# Design review: a minibinder for peptide deformylase

Target, peptide deformylase: MAIRTICKYPDPVLRQKAKKIPLVDKSIRILVEDMIETMKDNCGCGLAAPQVGVSLRCIVIGMPEEEPYAIINPEFVKRVGEREIEEACLSVPELAGSVKRSESVIVKGLDKNGKPIRVKGRELLSQALEHEIDHLNGVLFIDRVESPEKLRKRKKMKEEEETTETSTSASPDK

Starting binder: DPDSLSEEDRPEGEVPDRAEYINENGERVIVFRGYRMRRMMERLRREYRRRYGPHPNMRDMMEFYDFMRRREPEEFEELRRQ

Predicted complex (target, then binder):
Amino acid sequence: MAIRTICKYPDPVLRQKAKKIPLVDKSIRILVEDMIETMKDNCGCGLAAPQVGVSLRCIVIGMPEEEPYAIINPEFVKRVGEREIEEACLSVPELAGSVKRSESVIVKGLDKNGKPIRVKGRELLSQALEHEIDHLNGVLFIDRVESPEKLRKRKKMKEEEETTETSTSASPDK
Amino acid sequence: DPDSLSEEDRPEGEVPDRAEYINENGERVIVFRGYRMRRMMERLRREYRRRYGPHPNMRDMMEFYDFMRRREPEEFEELRRQ
């Protein structure tokens, strides 16, 4: 397992349409393990393979207090509702913005063992699924911000937190 | 219906947020209801706003979640239990 470098906008890999994975083999399982470790190291709840420089259709998800997992060749089955929510991205570290997302989604794909899986998500999971699948299509959250005033610089947590510097998850808005 | 959202969406405050089962087609299904997480994240978001100001995004909230869990465990547990 290894921590991989996060690719940052405007790296071209973030704008490619990722390729379908024809077979979940050992190399894909290694990629999944590295992506999960990279996501955890960055305090993320999701990560897409293009963000680690691999233009393949693989995402990983890690909800708080839950075991992380992968979805390979993910596709939306259903998207319901609409809400406006705040987003930022490890690959666009200096920006945050308001975007419109579905309230709930169903995604299908393969798990790390190549077996069919369906994920029915609401709340943070619904948001993470849409965000990470966008990466597979070369879409960044900044593309979905509808007006300039809804995009802003990302701020650090305030300094009453001397502990901010001791946190490995400190805000990258530096 | 494997693509139905209605049955899994009903609010049940004490129900675990995640369920797994195998459907009629042999597919593994993960259902994430998110009710407990929603309540916890709402409380965390209020605390974040008090400390740091408005408009926390997904990354802010995940970083704050980790910070509270590691550095202020007593307060974190109170927020989780509510």

All structures and binding effects described here are predicted by a computational model, and none is a laboratory measurement.

## 1. Glutamate at position 52

With glutamate in place of Tyr52, the binder ranks level with the starting design, which remains the baseline. Both residues, in helix 2, lie against target Met157. Glutamate also touches target Lys158 and hydrogen-bonds to its backbone, while binder Arg18 loses its salt bridge to target Glu66. The gain and loss may offset each other.

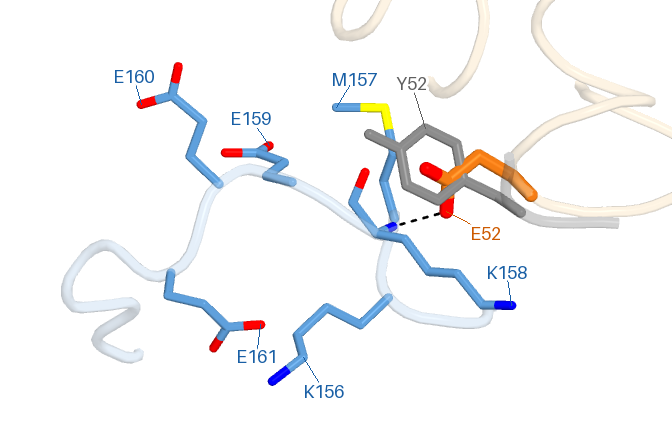
Glutamate (orange) in place of Tyr52 (gray), with target residues in blue, including Met157 and Lys158. Throughout, dashed lines are the polar contacts of just the one model drawn; the text goes by what most predictions agree on, which may be fewer bonds.

## 2. Tryptophan at position 52

Tryptophan in place of Tyr52 leaves computed binding about the same and is not kept. The larger ring reaches target Lys158 as well as Met157, and binder Glu63 also meets Met157, but the added contact brings no evident benefit.

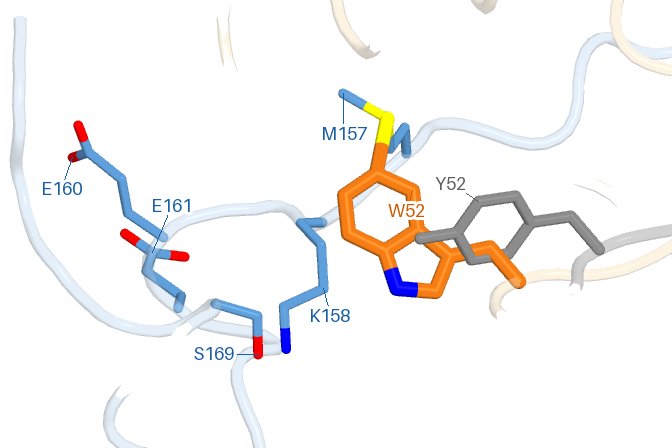
Tryptophan in place of Tyr52, with target Met157 and Lys158.

## 3. Methionine at position 52

The mutant with methionine in place of Tyr52 scores alongside the baseline, so tyrosine stays. Contact with target Met157 persists, and binder Leu5 picks up target Lys78. Since acidic, aromatic and flexible nonpolar side chains fare alike, position 52 appears permissive.

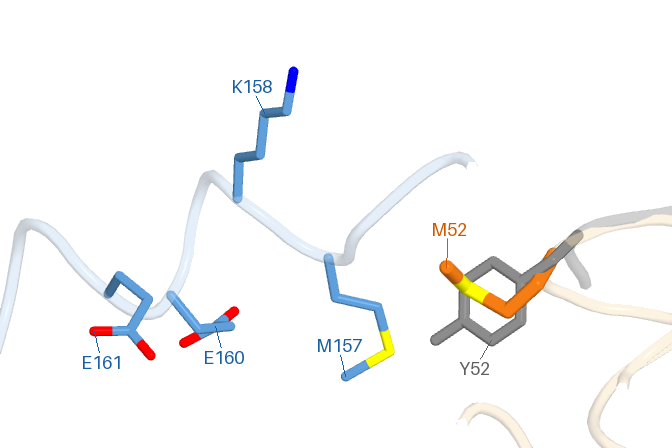
Methionine in place of Tyr52, with target Met157 and Lys158.

## 4. Isoleucine at position 9, phenylalanine at 80

Isoleucine in place of Asp9 and phenylalanine in place of Arg80 together make no clear difference, and neither is retained. Position 9, in helix 1, has no stable target partner before or after. Position 80, in helix 4, gives up its salt bridge to target Glu65, a loss that seems tolerable in this pairing.

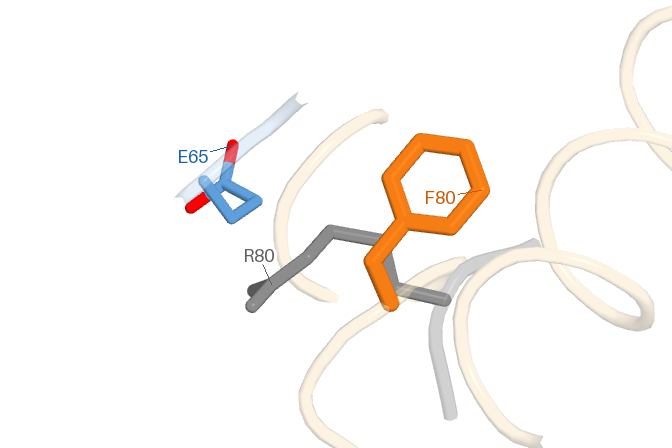
Phenylalanine in place of Arg80, with target Glu65.

## 5. Phenylalanine at position 18

Phenylalanine in place of Arg18 ranks far worse and is dropped. From strand 1, arginine forms a salt bridge with target Glu66 and a hydrogen bond to the backbone of target Glu67. The mutant cannot be placed reliably on the target, so its contacts are unknown. A bulky, rigid ring may fit poorly beside this acidic stretch.

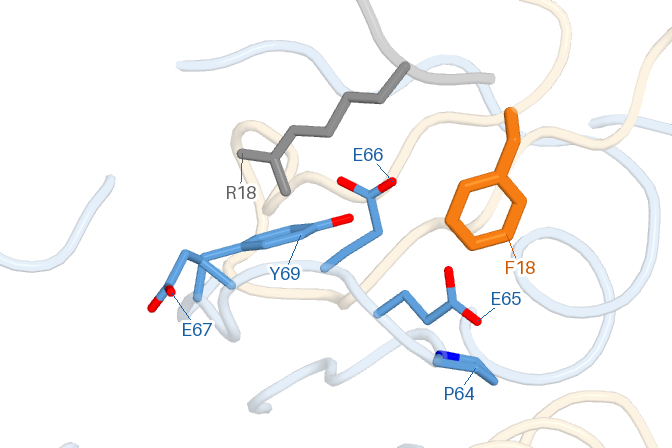
Phenylalanine in place of Arg18, overlaid on the baseline pose, with target Glu66, Glu67 and Tyr69.

## 6. Leucine at position 32, asparagine at 40

With leucine in place of Phe32 and asparagine in place of Met40, computed binding goes down, and the baseline stands. Leucine, in strand 2, preserves the packing against target Met63 and Leu125 and the backbone pairing with target Lys120. Position 40, in helix 2, only grazes target Glu65 either way. These contacts do not explain the decline or show which substitution causes it.

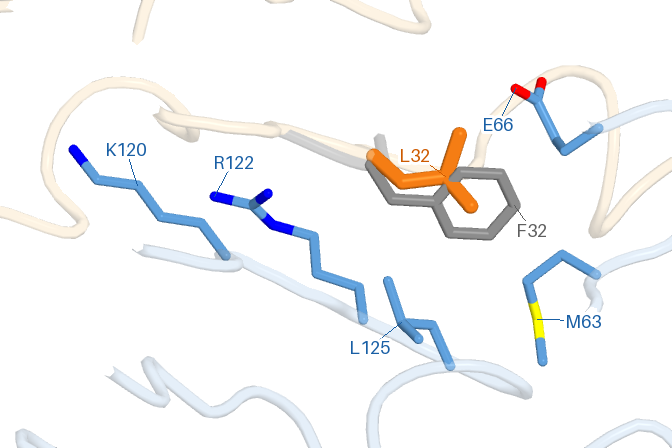
Leucine in place of Phe32, with target Met63, Lys120 and Leu125.

## 7. Histidine at position 71

Histidine in place of Arg71 comes out even in the prediction and is not adopted. Neither side chain at this helix 3 position engages the target consistently, which probably explains the indifference.

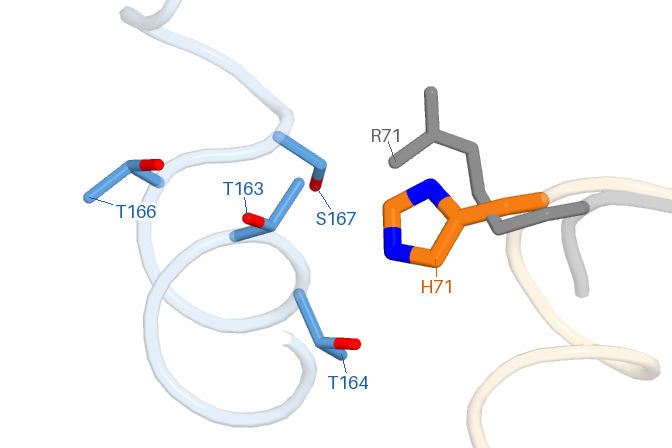
Histidine in place of Arg71, with target Thr163, Thr164, Thr166 and Ser167.

## 8. Glutamine at position 27, phenylalanine at 30

The mutant with glutamine in place of Glu27 and phenylalanine in place of Ile30 scores far below the baseline and is discarded. Both sites are in strand 2. Glu27 forms a salt bridge with target Arg118, while Ile30 nestles against target Tyr69, Ile117 and Val119 and pairs its backbone with target Arg118 and Lys120.

No dependable binding arrangement emerges for the mutant. The larger ring could crowd the paired strands, or the missing charge could matter, but the two effects cannot be separated.

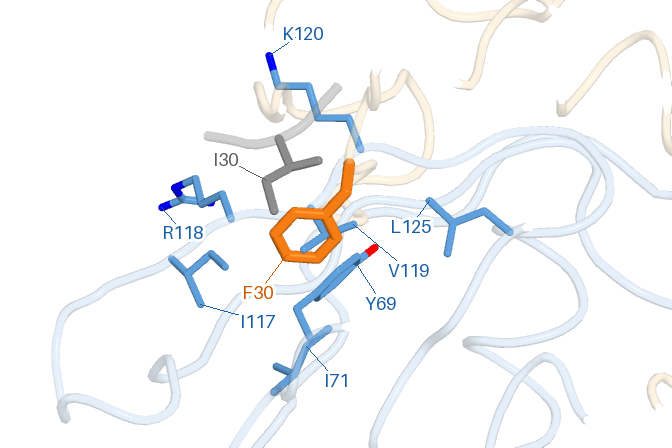
Phenylalanine in place of Ile30, overlaid on the baseline pose, with target Tyr69, Ile117 and Val119.

## 9. Tyrosine at position 32

Tyrosine in place of Phe32 ranks better and becomes part of the baseline. The ring still rests on target Met63 and Leu125, and backbone hydrogen bonding now extends from target Lys120 to Arg122. Because the new bond is between backbones, the hydroxyl may act indirectly by settling the end of the strand. Elsewhere, binder Met37 trades target Leu124 for Glu65, and binder Arg18 loses its salt bridge.

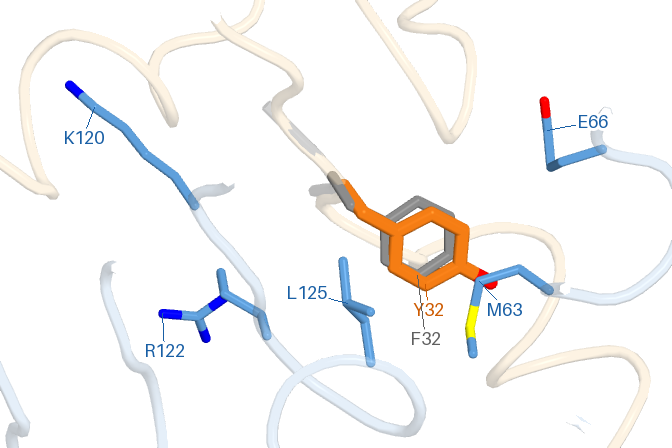
Tyrosine in place of Phe32, with target Met63, Lys120, Arg122 and Leu125.

## 10. Histidine at position 62

Histidine in place of Met62 is expected to hurt binding, so methionine stays. In the baseline, this helix 3 residue leans on target Pro64. Histidine instead lies along target Cys43, Gly44 and Cys45, hydrogen-bonding to the cysteine backbones, and binder Arg59 loses contact with target Leu90. The new bonds may not repay the cost of stripping water from a polar ring and giving up nonpolar packing.

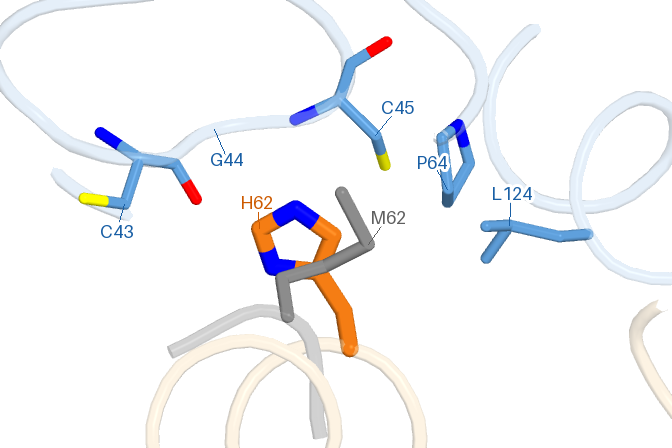
Histidine in place of Met62, with target Cys43, Gly44, Cys45 and Pro64.

## 11. Asparagine at position 18

Computed binding holds steady with asparagine in place of Arg18, and the baseline is unchanged. The shorter side chain still touches target Glu66 but loses target Tyr69 and the bond to the Glu67 backbone. Those contacts therefore look dispensable, suggesting that the trouble with phenylalanine lies in the ring itself.

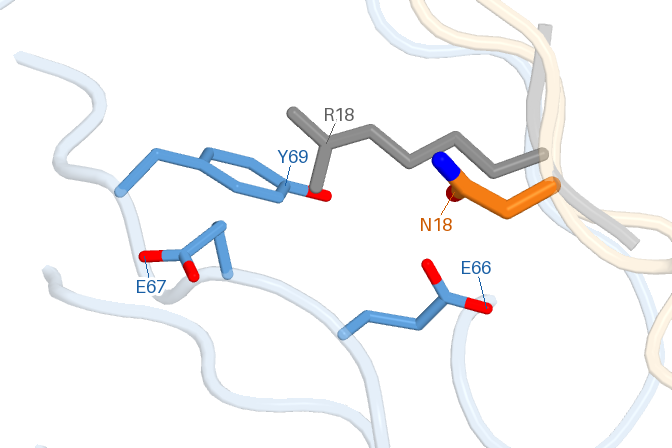
Asparagine in place of Arg18, with target Glu66, Glu67 and Tyr69.

## 12. Asparagine at position 80

Asparagine in place of Arg80 comes out behind in the prediction and is set aside. The salt bridge to target Glu65 dwindles to a glancing contact. Binder Arg18 also regains its bridge to target Glu66 while releasing Glu67 and Tyr69. Lost charge is at most a partial explanation, since phenylalanine at 80 removes the same bridge without penalty, albeit on an earlier baseline and alongside binder Ile9.

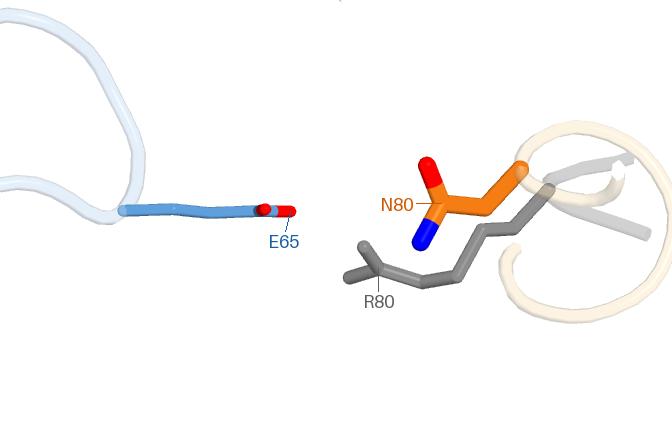
Asparagine in place of Arg80, with target Glu65.

## 13. Glutamine at position 59

With glutamine in place of Arg59, computed binding goes up, and the substitution is carried forward. Arginine, in helix 3, contacts target Ala88 and Leu90 but puts its positive charge near target Arg154. Neutral glutamine lies against Arg154 and hydrogen-bonds to the backbones of target Asn42 and Cys43. Relief of repulsion and the new bonds plausibly both contribute. Binder Tyr52 and Phe64 also gain contact with target Met157.

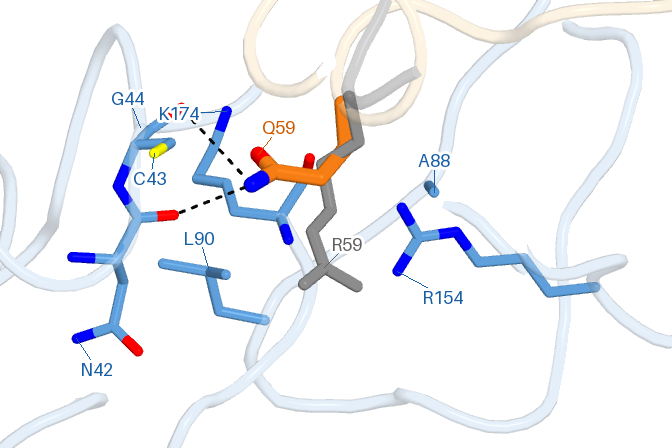
Glutamine in place of Arg59, with target Asn42, Cys43 and Arg154.

## 14. Valine at position 18

Valine in place of Arg18 ranks about equal to the baseline, which keeps arginine. Like asparagine, valine retains only the contact with target Glu66. A small nonpolar residue is thus tolerated, so size or shape seems a likelier limit here than polarity.

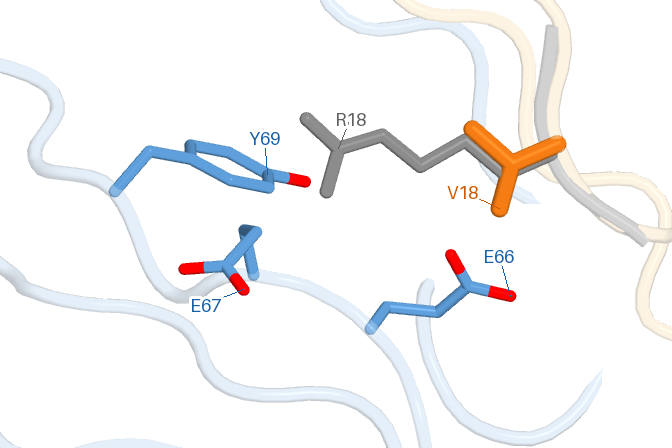
Valine in place of Arg18, with target Glu66, Glu67 and Tyr69.

## 15. Asparagine at position 60

Asparagine in place of Asp60 scores below the baseline and is not kept. Aspartate, in helix 3, forms a salt bridge with target Arg154, whereas the amide merely brushes target Ala88. The binder shifts, gaining hydrogen bonds to target Lys120 and Lys155 but losing backbone pairing with target Pro116 and packing on target Glu86 and Met157. As the side chains are similar in size, the charge probably helps hold the binder in position.

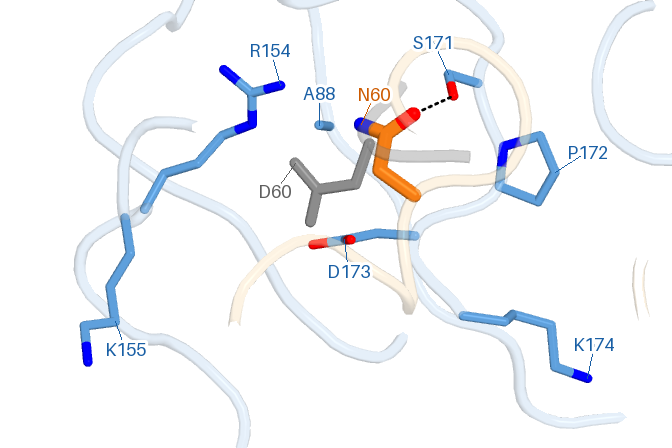
Asparagine in place of Asp60, with target Ala88, Arg154 and Lys155.

## 16. Leucine at position 8, methionine at 67

Leucine in place of Glu8 and methionine in place of Phe67 together come out ahead in the prediction, and both are kept. Glu8, in helix 1, has no lasting target contact, but leucine settles against target Lys120, Gly121 and Arg122. Nearby, binder Glu7 gains a salt bridge to Lys120, while binder Val29 loses touch with that lysine. Position 67, in helix 3, only skims target Met157 before and after. The contacts point toward leucine, but neither substitution is tested alone.

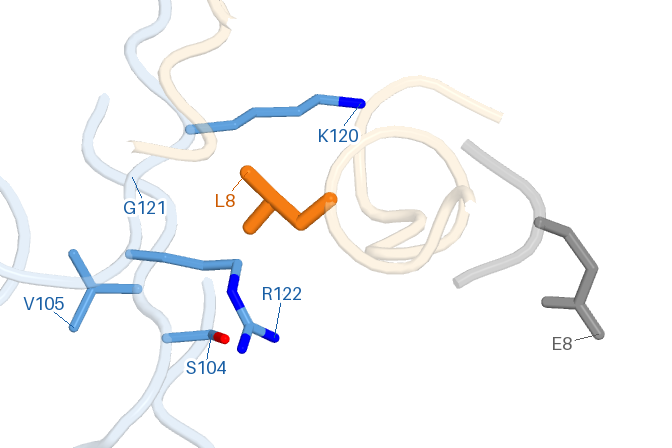
Leucine in place of Glu8, with the old binder overlaid on the new pose beside target Lys120, Gly121 and Arg122.

## The resulting design

The best design carries Leu8, Tyr32, Gln59 and Met67. It ranks far better than the start, and its interface is predicted with confidence.

Final binder: DPDSLSELDRPEGEVPDRAEYINENGERVIVYRGYRMRRMMERLRREYRRRYGPHPNMQDMMEFYDMMRRREPEEFEELRRQ

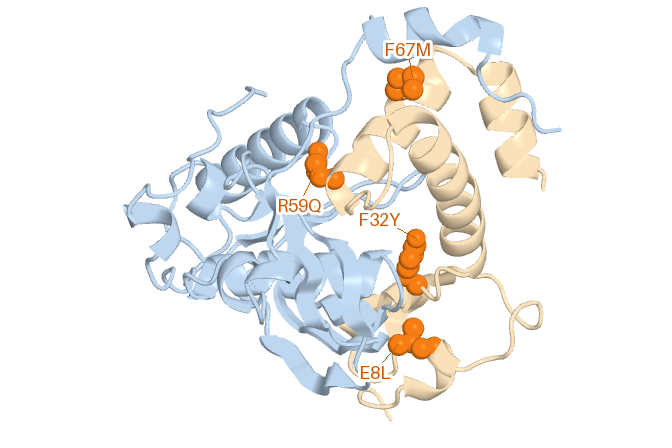
The whole final complex, with the target pale blue, the binder pale orange and the substituted side chains as orange spheres.

## What this target wants

The predictions favor a binder strand paired with the target backbone from Pro116 to Arg122. On it, binder Ile30 meets target Tyr69, and tyrosine is preferred over phenylalanine at 32, against target Met63 and Leu125. Binder Glu27 and Arg28 complement target Arg118 and Asp111, respectively. Leucine at 8 adds packing beside this pairing and is favored together with methionine at 67.

In binder helix 3, the predictions favor neutral, hydrogen-bonding glutamine at 59, an acid at 60 facing target Arg154, and nonpolar methionine at 62 against target Pro64. Arginine is a reasonable choice at 80, opposite target Glu65. Binder positions 52 and 71 accept the replacements tried, and 18 accepts small residues.

The changes to avoid in the binder, by these predictions, are phenylalanine at 18, a positive charge at 59, neutralizing 60, histidine at 62 and asparagine at 80, along with the combinations of Gln27 with Phe30 and Leu32 with Asn40.